User: A phenylalanine sits among leucines and isoleucines on the helical face of this target, a heavy metal sensor histidine kinase from Thermodesulfobacteriota, possibly a single domain of it.

Target: MEIIKITWQGLIGKNGETCERCRKTYLNIESALIKLEPIISNLGMKVVLEKKVLSEEEFEKDSTASNRVFINGEPIEDILNLKVGKSTCCKVCKGLECRTIIDMDKETNEIPEKHILAAIFTKIKERF

Starting minibinder: MSLNELLDELEKASKNPKVKAFVDEIRAADEDPQNLYDFLAKNDIDDTFIEFLEAIANIYKNPKTRKLGKEIIKAVAEILEEAAKKAQ

Backbone model:
């Protein structure tokens, strides 16, 4: 049985808070998995969702490491050939700029559900 | 088996109007894969696409039709991969 491991990587504050875009990205992953898990199971595969928490030191060294999603260790932007941008972030991020995703010149703070879907199917294709 | 033959068999196996609608999009995509990517980009993960995937997954789950399901999944995945690469 093949496993598709999705890793959400983000800064989580001392009180458990995360920035809005990181939270929306995580919710988009959960929404996609609720819809896709029965389908993926019928295909003989399993999906595992993992949280990777960045330390404050790691975030300060590279603020674009937050709000990043990997599938089996490969970043979604590499799987889908998307560009990465930066924009003003929330107070959890201590005023640093945070990662955005650019698709056909449209910039979004969170990773949309359609990108998560497309990346999952790229990994399904590798299985077949 | 050709993509059109696969889609014909899928339409025989499913009478769901949303499956037929998505099959029509795939037939258009075979002429230009960008058509399918444009459809998905505009609609995100909509009910039509999900019902299409459910139909394919059920065909794959059934041992008698599993080979057909594999071929359809591969064809769709290849179209999605190509469309995603062209989006840049």
């Amino acid at each position: 049985m093949e496993i598709i491991k999705i890793t959400w990587q983000g800064l989580i504050g001392k009180n458990g808070e995360t920035c809005e875009r990181c939270r929306k990205t995580y919710l988009n992953i959960e929404s996609a998995l609720i819809k896709l898990e029965p389908i993926i199971s019928n295909l003989g595969m399993k999906v595992v969702l993992e949280k990777k928490v960045l330390s404050e030191e790691e975030f300060e060294k590279d603020s674009t490491a937050s709000n990043r999603v990997f599938i089996n260790g490969e970043p979604i932007e590499d799987i889908l050939n998307l560009k990465v941008g930066k924009s003003t972030c929330c107070k959890v991020c201590k005023g640093l700029e945070c990662r955005t995703i650019i698709d056909m010149d449209k910039e979004t703070n969170e990773i949309p559900e359609k990108h998560i879907l497309a990346a999952i199917f790229t990994k399904i294709k590798e299985r077949f | 088996m050709s993509l059109n033959e696969l889609l014909d068999e899928l339409e025989k196996a499913s009478k769901n109007p949303k499956v037929k609608a998505f099959v029509d999009e795939i037939r258009a995509a075979d002429e230009d894969p960008q058509n399918l990517y444009d459809f998905l980009a505009k609609n995100d993960i909509d009910d039509t696409f999900i019902e299409f995937l459910e139909a394919i997954a059920n065909i794959y789950k059934n041992p008698k039709t599993r080979k057909l399901g594999k071929e359809i999944i591969k064809a769709v995945a290849e179209i999605l991969e190509e469309a995603a690469k062209k989006a840049q």

How do the two meet?

Reply: That residue is the target's F121. Binder helices 4 and 5 lie across it and reach the target's I39, L43, K125 and F128. All structures and binding effects here are model predictions, and experiments could show something different.

User: Each round makes swaps in the incumbent, the best binder so far. What happens to binding with Y37R and E78D?

Reply: It probably deteriorates. In helix 3, Y37 grazes the target's D103 and M104, while E78 in helix 5 rests on the target's K125. The variant has no reliable pose, and either swap could be responsible.

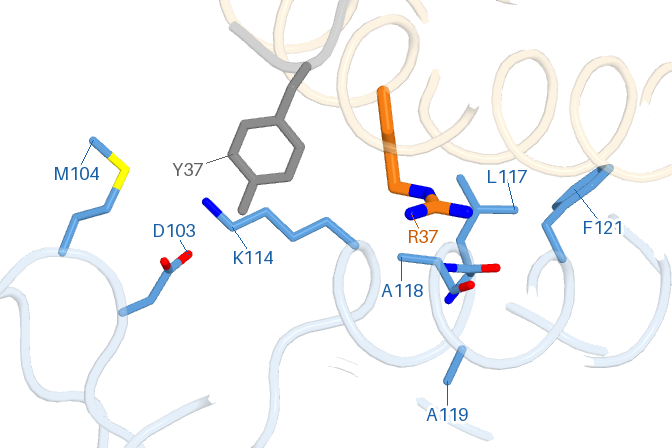
Y37R overlaid on the incumbent's pose near target D103 and M104, with the old side chain gray, the new one orange and target residues blue. In every panel, a dashed line is a polar contact in that particular model; the text goes by what most predictions agree on, which may be fewer bonds.

User: Could Y37R alone cost the binder some grip?

Reply: Yes, the predicted grip loosens without E78D, and the pose is again uncertain. A flexible, charged arginine may be a poor substitute for a ring beside the target's M104.

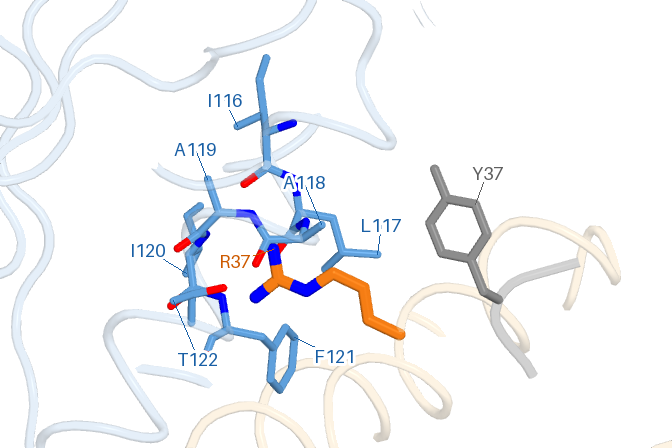
Y37R overlaid on the incumbent's pose, with target L117, A118 and F121.

User: Is the F52W variant worse at binding than the incumbent?

Reply: Yes, it is predicted to be worse, with no dependable pose. F52 in helix 4 has no lasting target contact, so contacts don't explain this. The larger ring might disturb the binder's own packing.

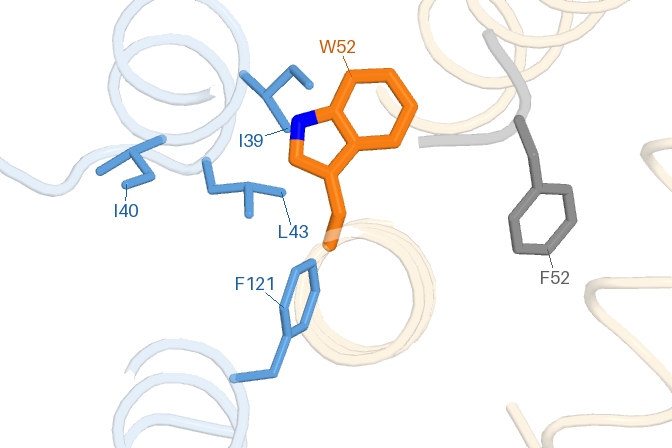
F52W overlaid on the incumbent's pose, with target I39, L43 and F121.

User: If we make D38V, A77G and A87L, do we lose affinity?

Reply: No, we are predicted to gain it, and this becomes the incumbent. Position 38 in helix 3 has no stable target contact before or after. In helix 5, A77 rests on the target's K125, whereas glycine only skims it and F121. L87 touches the target's M104 more lightly than alanine does. Thinner contacts don't account for the gain, and no single swap can take the credit.

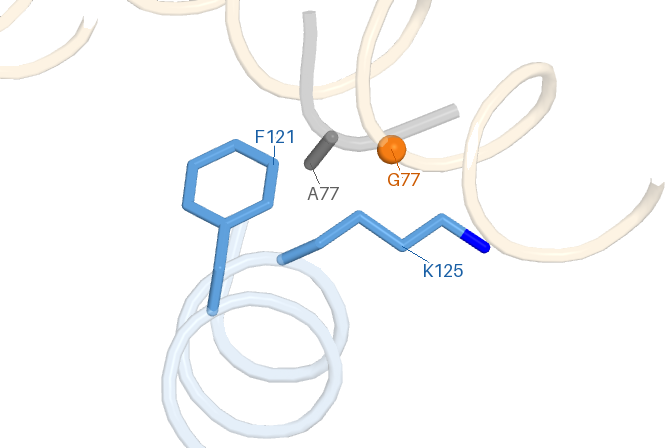
A77G beside target F121 and K125.

User: Tell me whether V76N affects binding.

Reply: It seems to: predicted binding weakens. V76 in helix 5 now lies against the target's F121. Asparagine leaves the pose unresolved, plausibly because a polar amide finds no hydrogen-bond partner on that ring.

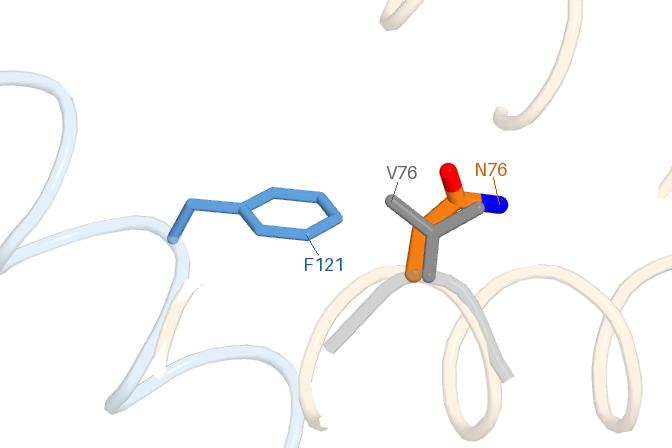
V76N beside target F121.

User: What happens to binding when the binder carries K85Q?

Reply: It probably stays level, so the incumbent stands. Lysine and glutamine both just brush the target's loop residue N81 from helix 5, suggesting the charge matters little.

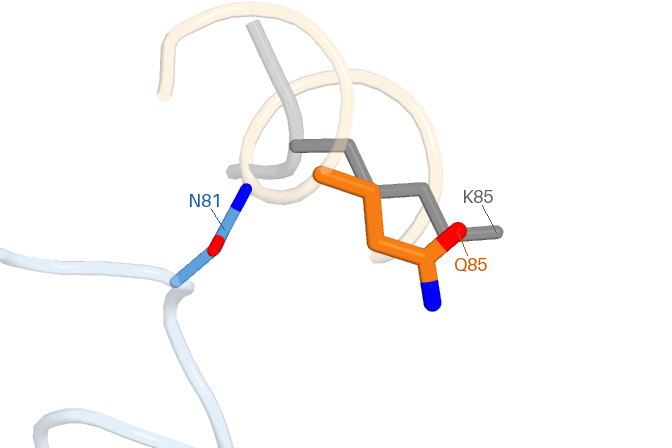
K85Q beside target N81.

User: Could Y37I, E54F and I73V together cost some grip?

Reply: Yes, the modelled grip loosens. Y37 leans on the target's M104, E54 on its I39, and I73 on its K125 and F128. With all three changed, no trustworthy pose emerges, and the blame can't be divided.

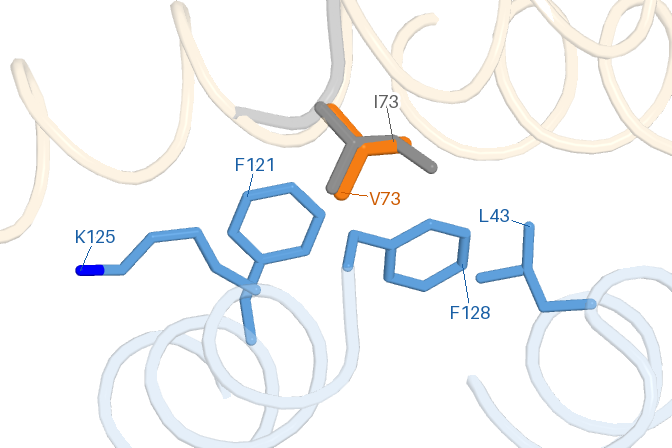
I73V among target L43, F121, K125 and F128.

User: Is the variant with L40I and K74L worse than the incumbent?

Reply: No, they are predicted to be comparable, and neither swap is kept. Position 40 in helix 3 grazes the target's K114 with either side chain. In helix 5, leucine 74 settles on the target's F128, which lysine only skims, but the pair brings no evident benefit.

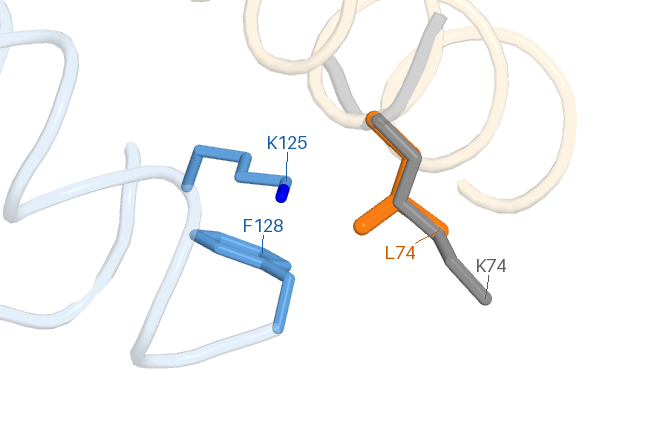
K74L beside target K125 and F128.

User: If we make Y60H, do we lose affinity?

Reply: Yes, predicted affinity falls. Y60 in helix 4 lies against the target's L43 and F128. Histidine gives no clear pose, perhaps because its smaller, more polar ring covers this greasy pair poorly.

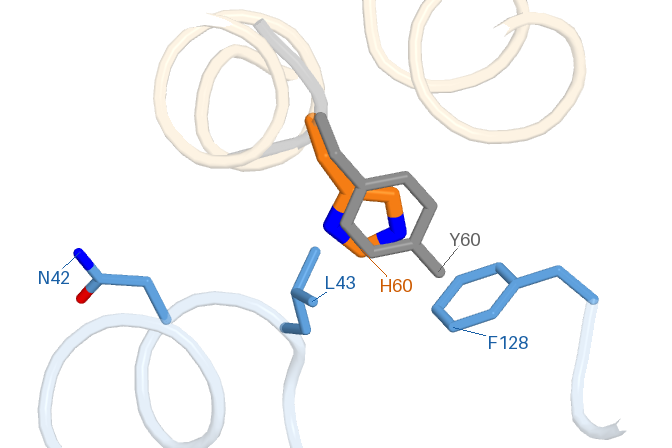
Y60H near target N42, L43 and F128.

User: Tell me whether I50A affects binding.

Reply: It seems to: modelled binding weakens and the pose becomes doubtful. From helix 4, I50 spans the target's K35, L36 and I39. Alanine is likely too short to fill that space.

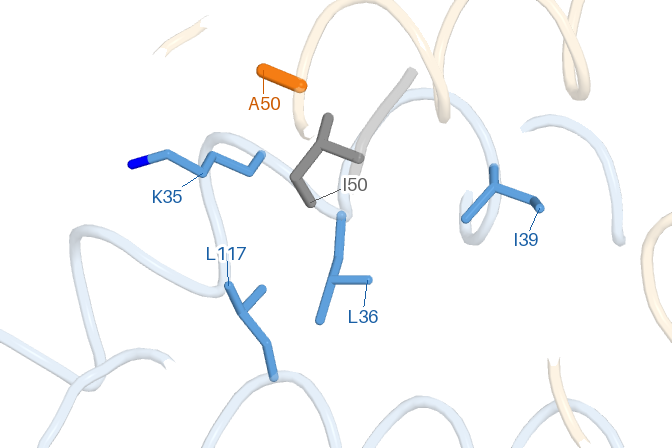
I50A near target K35, L36, I39 and L117.

User: What happens to binding with K61F?

Reply: It probably deteriorates sharply. K61 in helix 4 lies along the target's N42, and the variant finds no convincing pose. A rigid, nonpolar ring may suit this polar edge less than a flexible lysine.

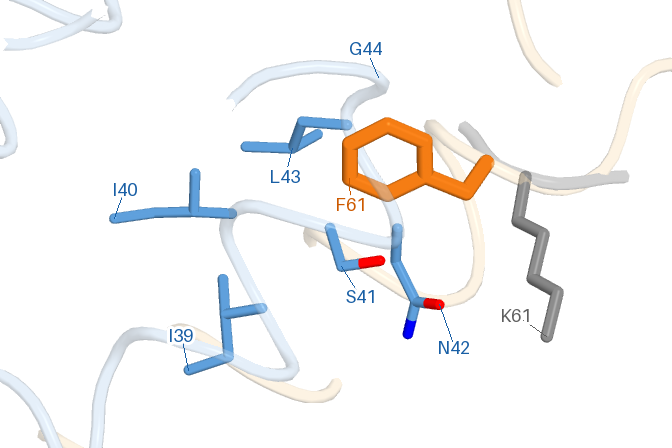
K61F overlaid on the incumbent's pose, near target N42 and L43.

User: Could A84F cost the binder some grip?

Reply: No, the predicted grip tightens greatly, making a new incumbent. A84 in helix 5 hardly reaches the target's L80, while phenylalanine nestles against its L80, H115 and A118, apparently filling an empty hollow. The binder's Y37, E81 and K85 also pick up contacts.

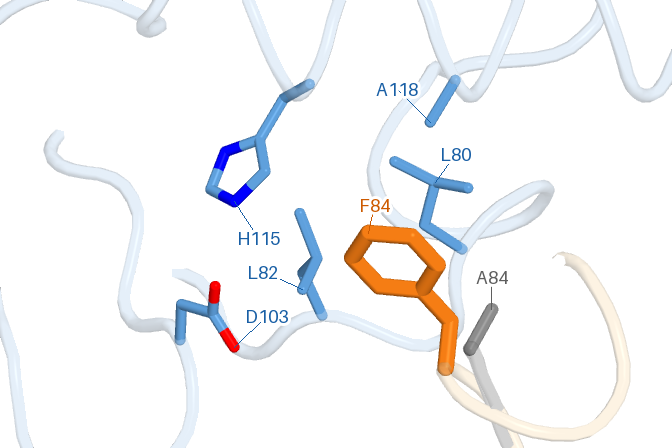
A84F among target L80, H115 and A118.

User: Is the variant with Y37M, L53K and K74M worse than the incumbent?

Reply: Yes, it is predicted to be far worse, with no credible pose. Y37 hydrogen-bonds to the target's D103, L53 in helix 4 sits on its I39 and F121, and K74 meets its F128. Burying a charge at 53 is a natural suspect, though the swaps aren't separated.

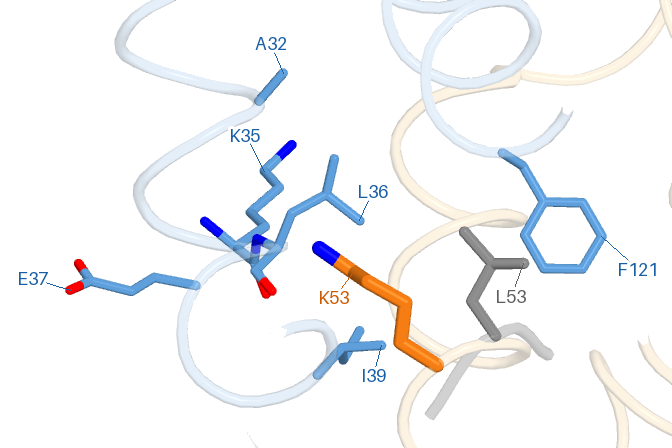
L53K overlaid on the incumbent's pose, near target L36, I39 and F121.

User: If we make L53F and K74R, do we lose affinity?

Reply: No, we are predicted to gain it, and both carry forward. Phenylalanine keeps leucine's contacts with the target's I39 and F121 and extends to L36, L43 and I124. Arginine stays on the target's F128 and adds a hydrogen bond to its backbone. Fuller hydrophobic packing, the new bond or both could explain the gain.

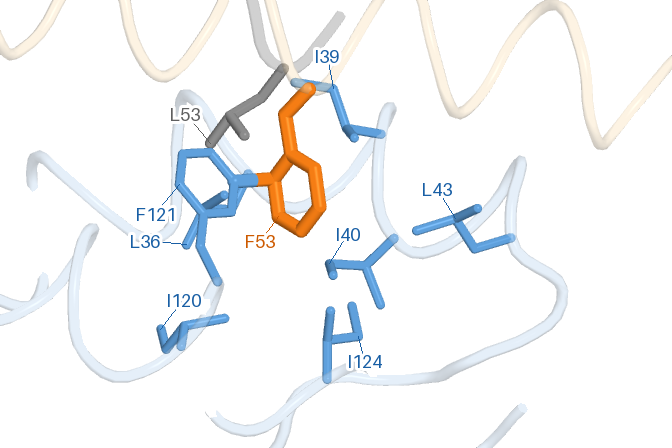
L53F among target L36, I39, L43, F121 and I124.

User: Tell me whether Y60I affects binding.

Reply: It seems to: predicted binding weakens drastically. Isoleucine gives up the target's L43 and F128 for N42, and the binder's D46 loses its contacts with the target's E113 and K114. Together with the histidine result, this suggests the position needs tyrosine's large ring.

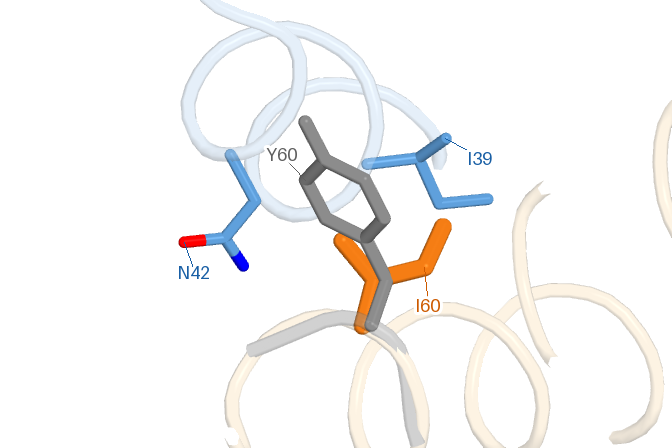
Y60I near target I39 and N42, with the old binder overlaid on the new pose.

User: What happens to binding when the binder carries L40Y?

Reply: It probably improves, and this becomes the incumbent. Leucine offers a backbone hydrogen bond to the target's K114. Tyrosine keeps it, lies against the target's K114, H115 and A118, and adds hydrogen bonds to H115 and the K114 backbone. Its length and hydroxyl seem to offer what the earlier isoleucine could not.

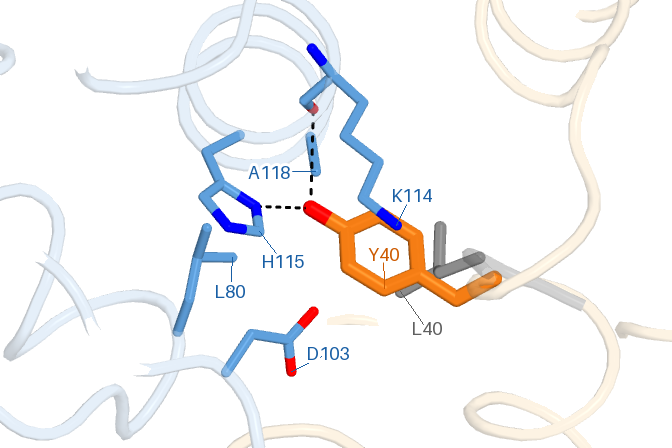
L40Y among target K114, H115 and A118.

User: Could E81D cost some grip?

Reply: No, the computed grip stays about as before, so the incumbent remains. In helix 5, the shorter aspartate preserves glutamate's salt bridge to the target's K125 and also touches T122. Either acid appears to serve.

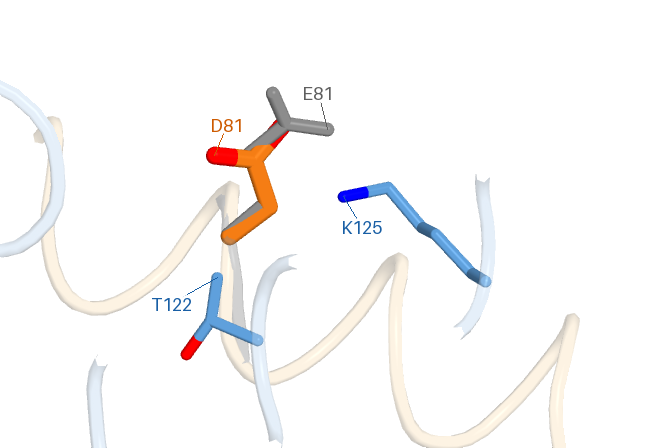
E81D beside target T122 and K125.

User: Is the variant with K70A and E81D worse than the incumbent?

Reply: No, they are predicted to be comparable, and neither swap is adopted. Aspartate again pairs with the target's K125. Alanine at 70 in helix 5 still meets the target's F128, so lysine's length and charge look dispensable.

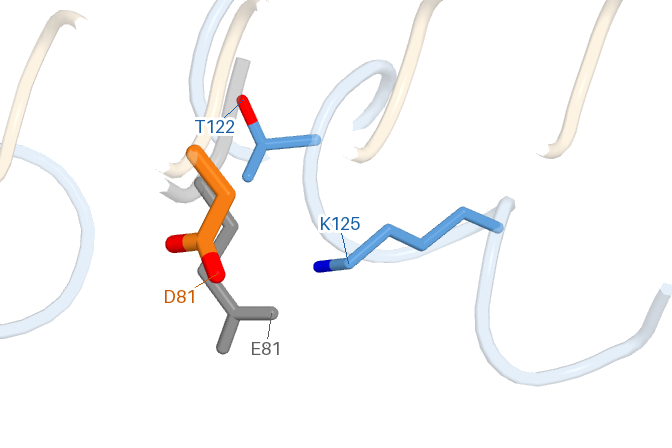
E81D, in the variant also carrying K70A, beside target T122 and K125.

User: Which design comes out best overall?

Reply: The one carrying D38V, L40Y, L53F, K74R, A77G, A84F and A87L. It has a confidently modelled interface and is predicted to bind far better than the start.

Final binder: MSLNELLDELEKASKNPKVKAFVDEIRAADEDPQNLYVFYAKNDIDDTFIEFFEAIANIYKNPKTRKLGKEIIRAVGEILEEAFKKLQ

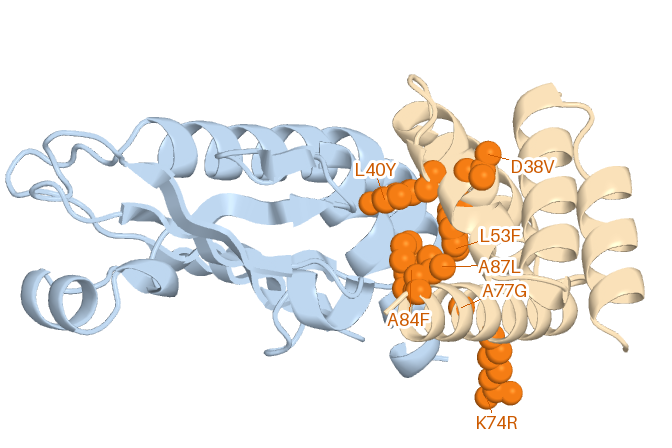
The final complex, with the target pale blue, the binder pale orange and side chains that differ from the start as orange spheres.

User: What does this target want from a binder?

Reply: The predictions favor hydrophobic cover over the target's I39, L43, F121 and F128, supplied by the binder's I50, F53, Y60 and V76. They also favor aromatics near the target's H115 and A118: phenylalanine at binder position 84, which gives the largest gain, and a hydrogen-bonding tyrosine at 40.

Around the edge, they support the binder's Y37 by the target's M104, K61 by its N42, and either acid at 81 facing its K125. The binder's R74 bonds to the target's F128 backbone, though its benefit is never separated from that of F53. Binder positions 70 and 85 look tolerant.

The predictions argue against shrinking the binder's I50 or Y60, making 76 polar, or placing arginine at 37, tryptophan at 52 or phenylalanine at 61. A charge at 53 also looks risky, though that evidence comes from a combined swap.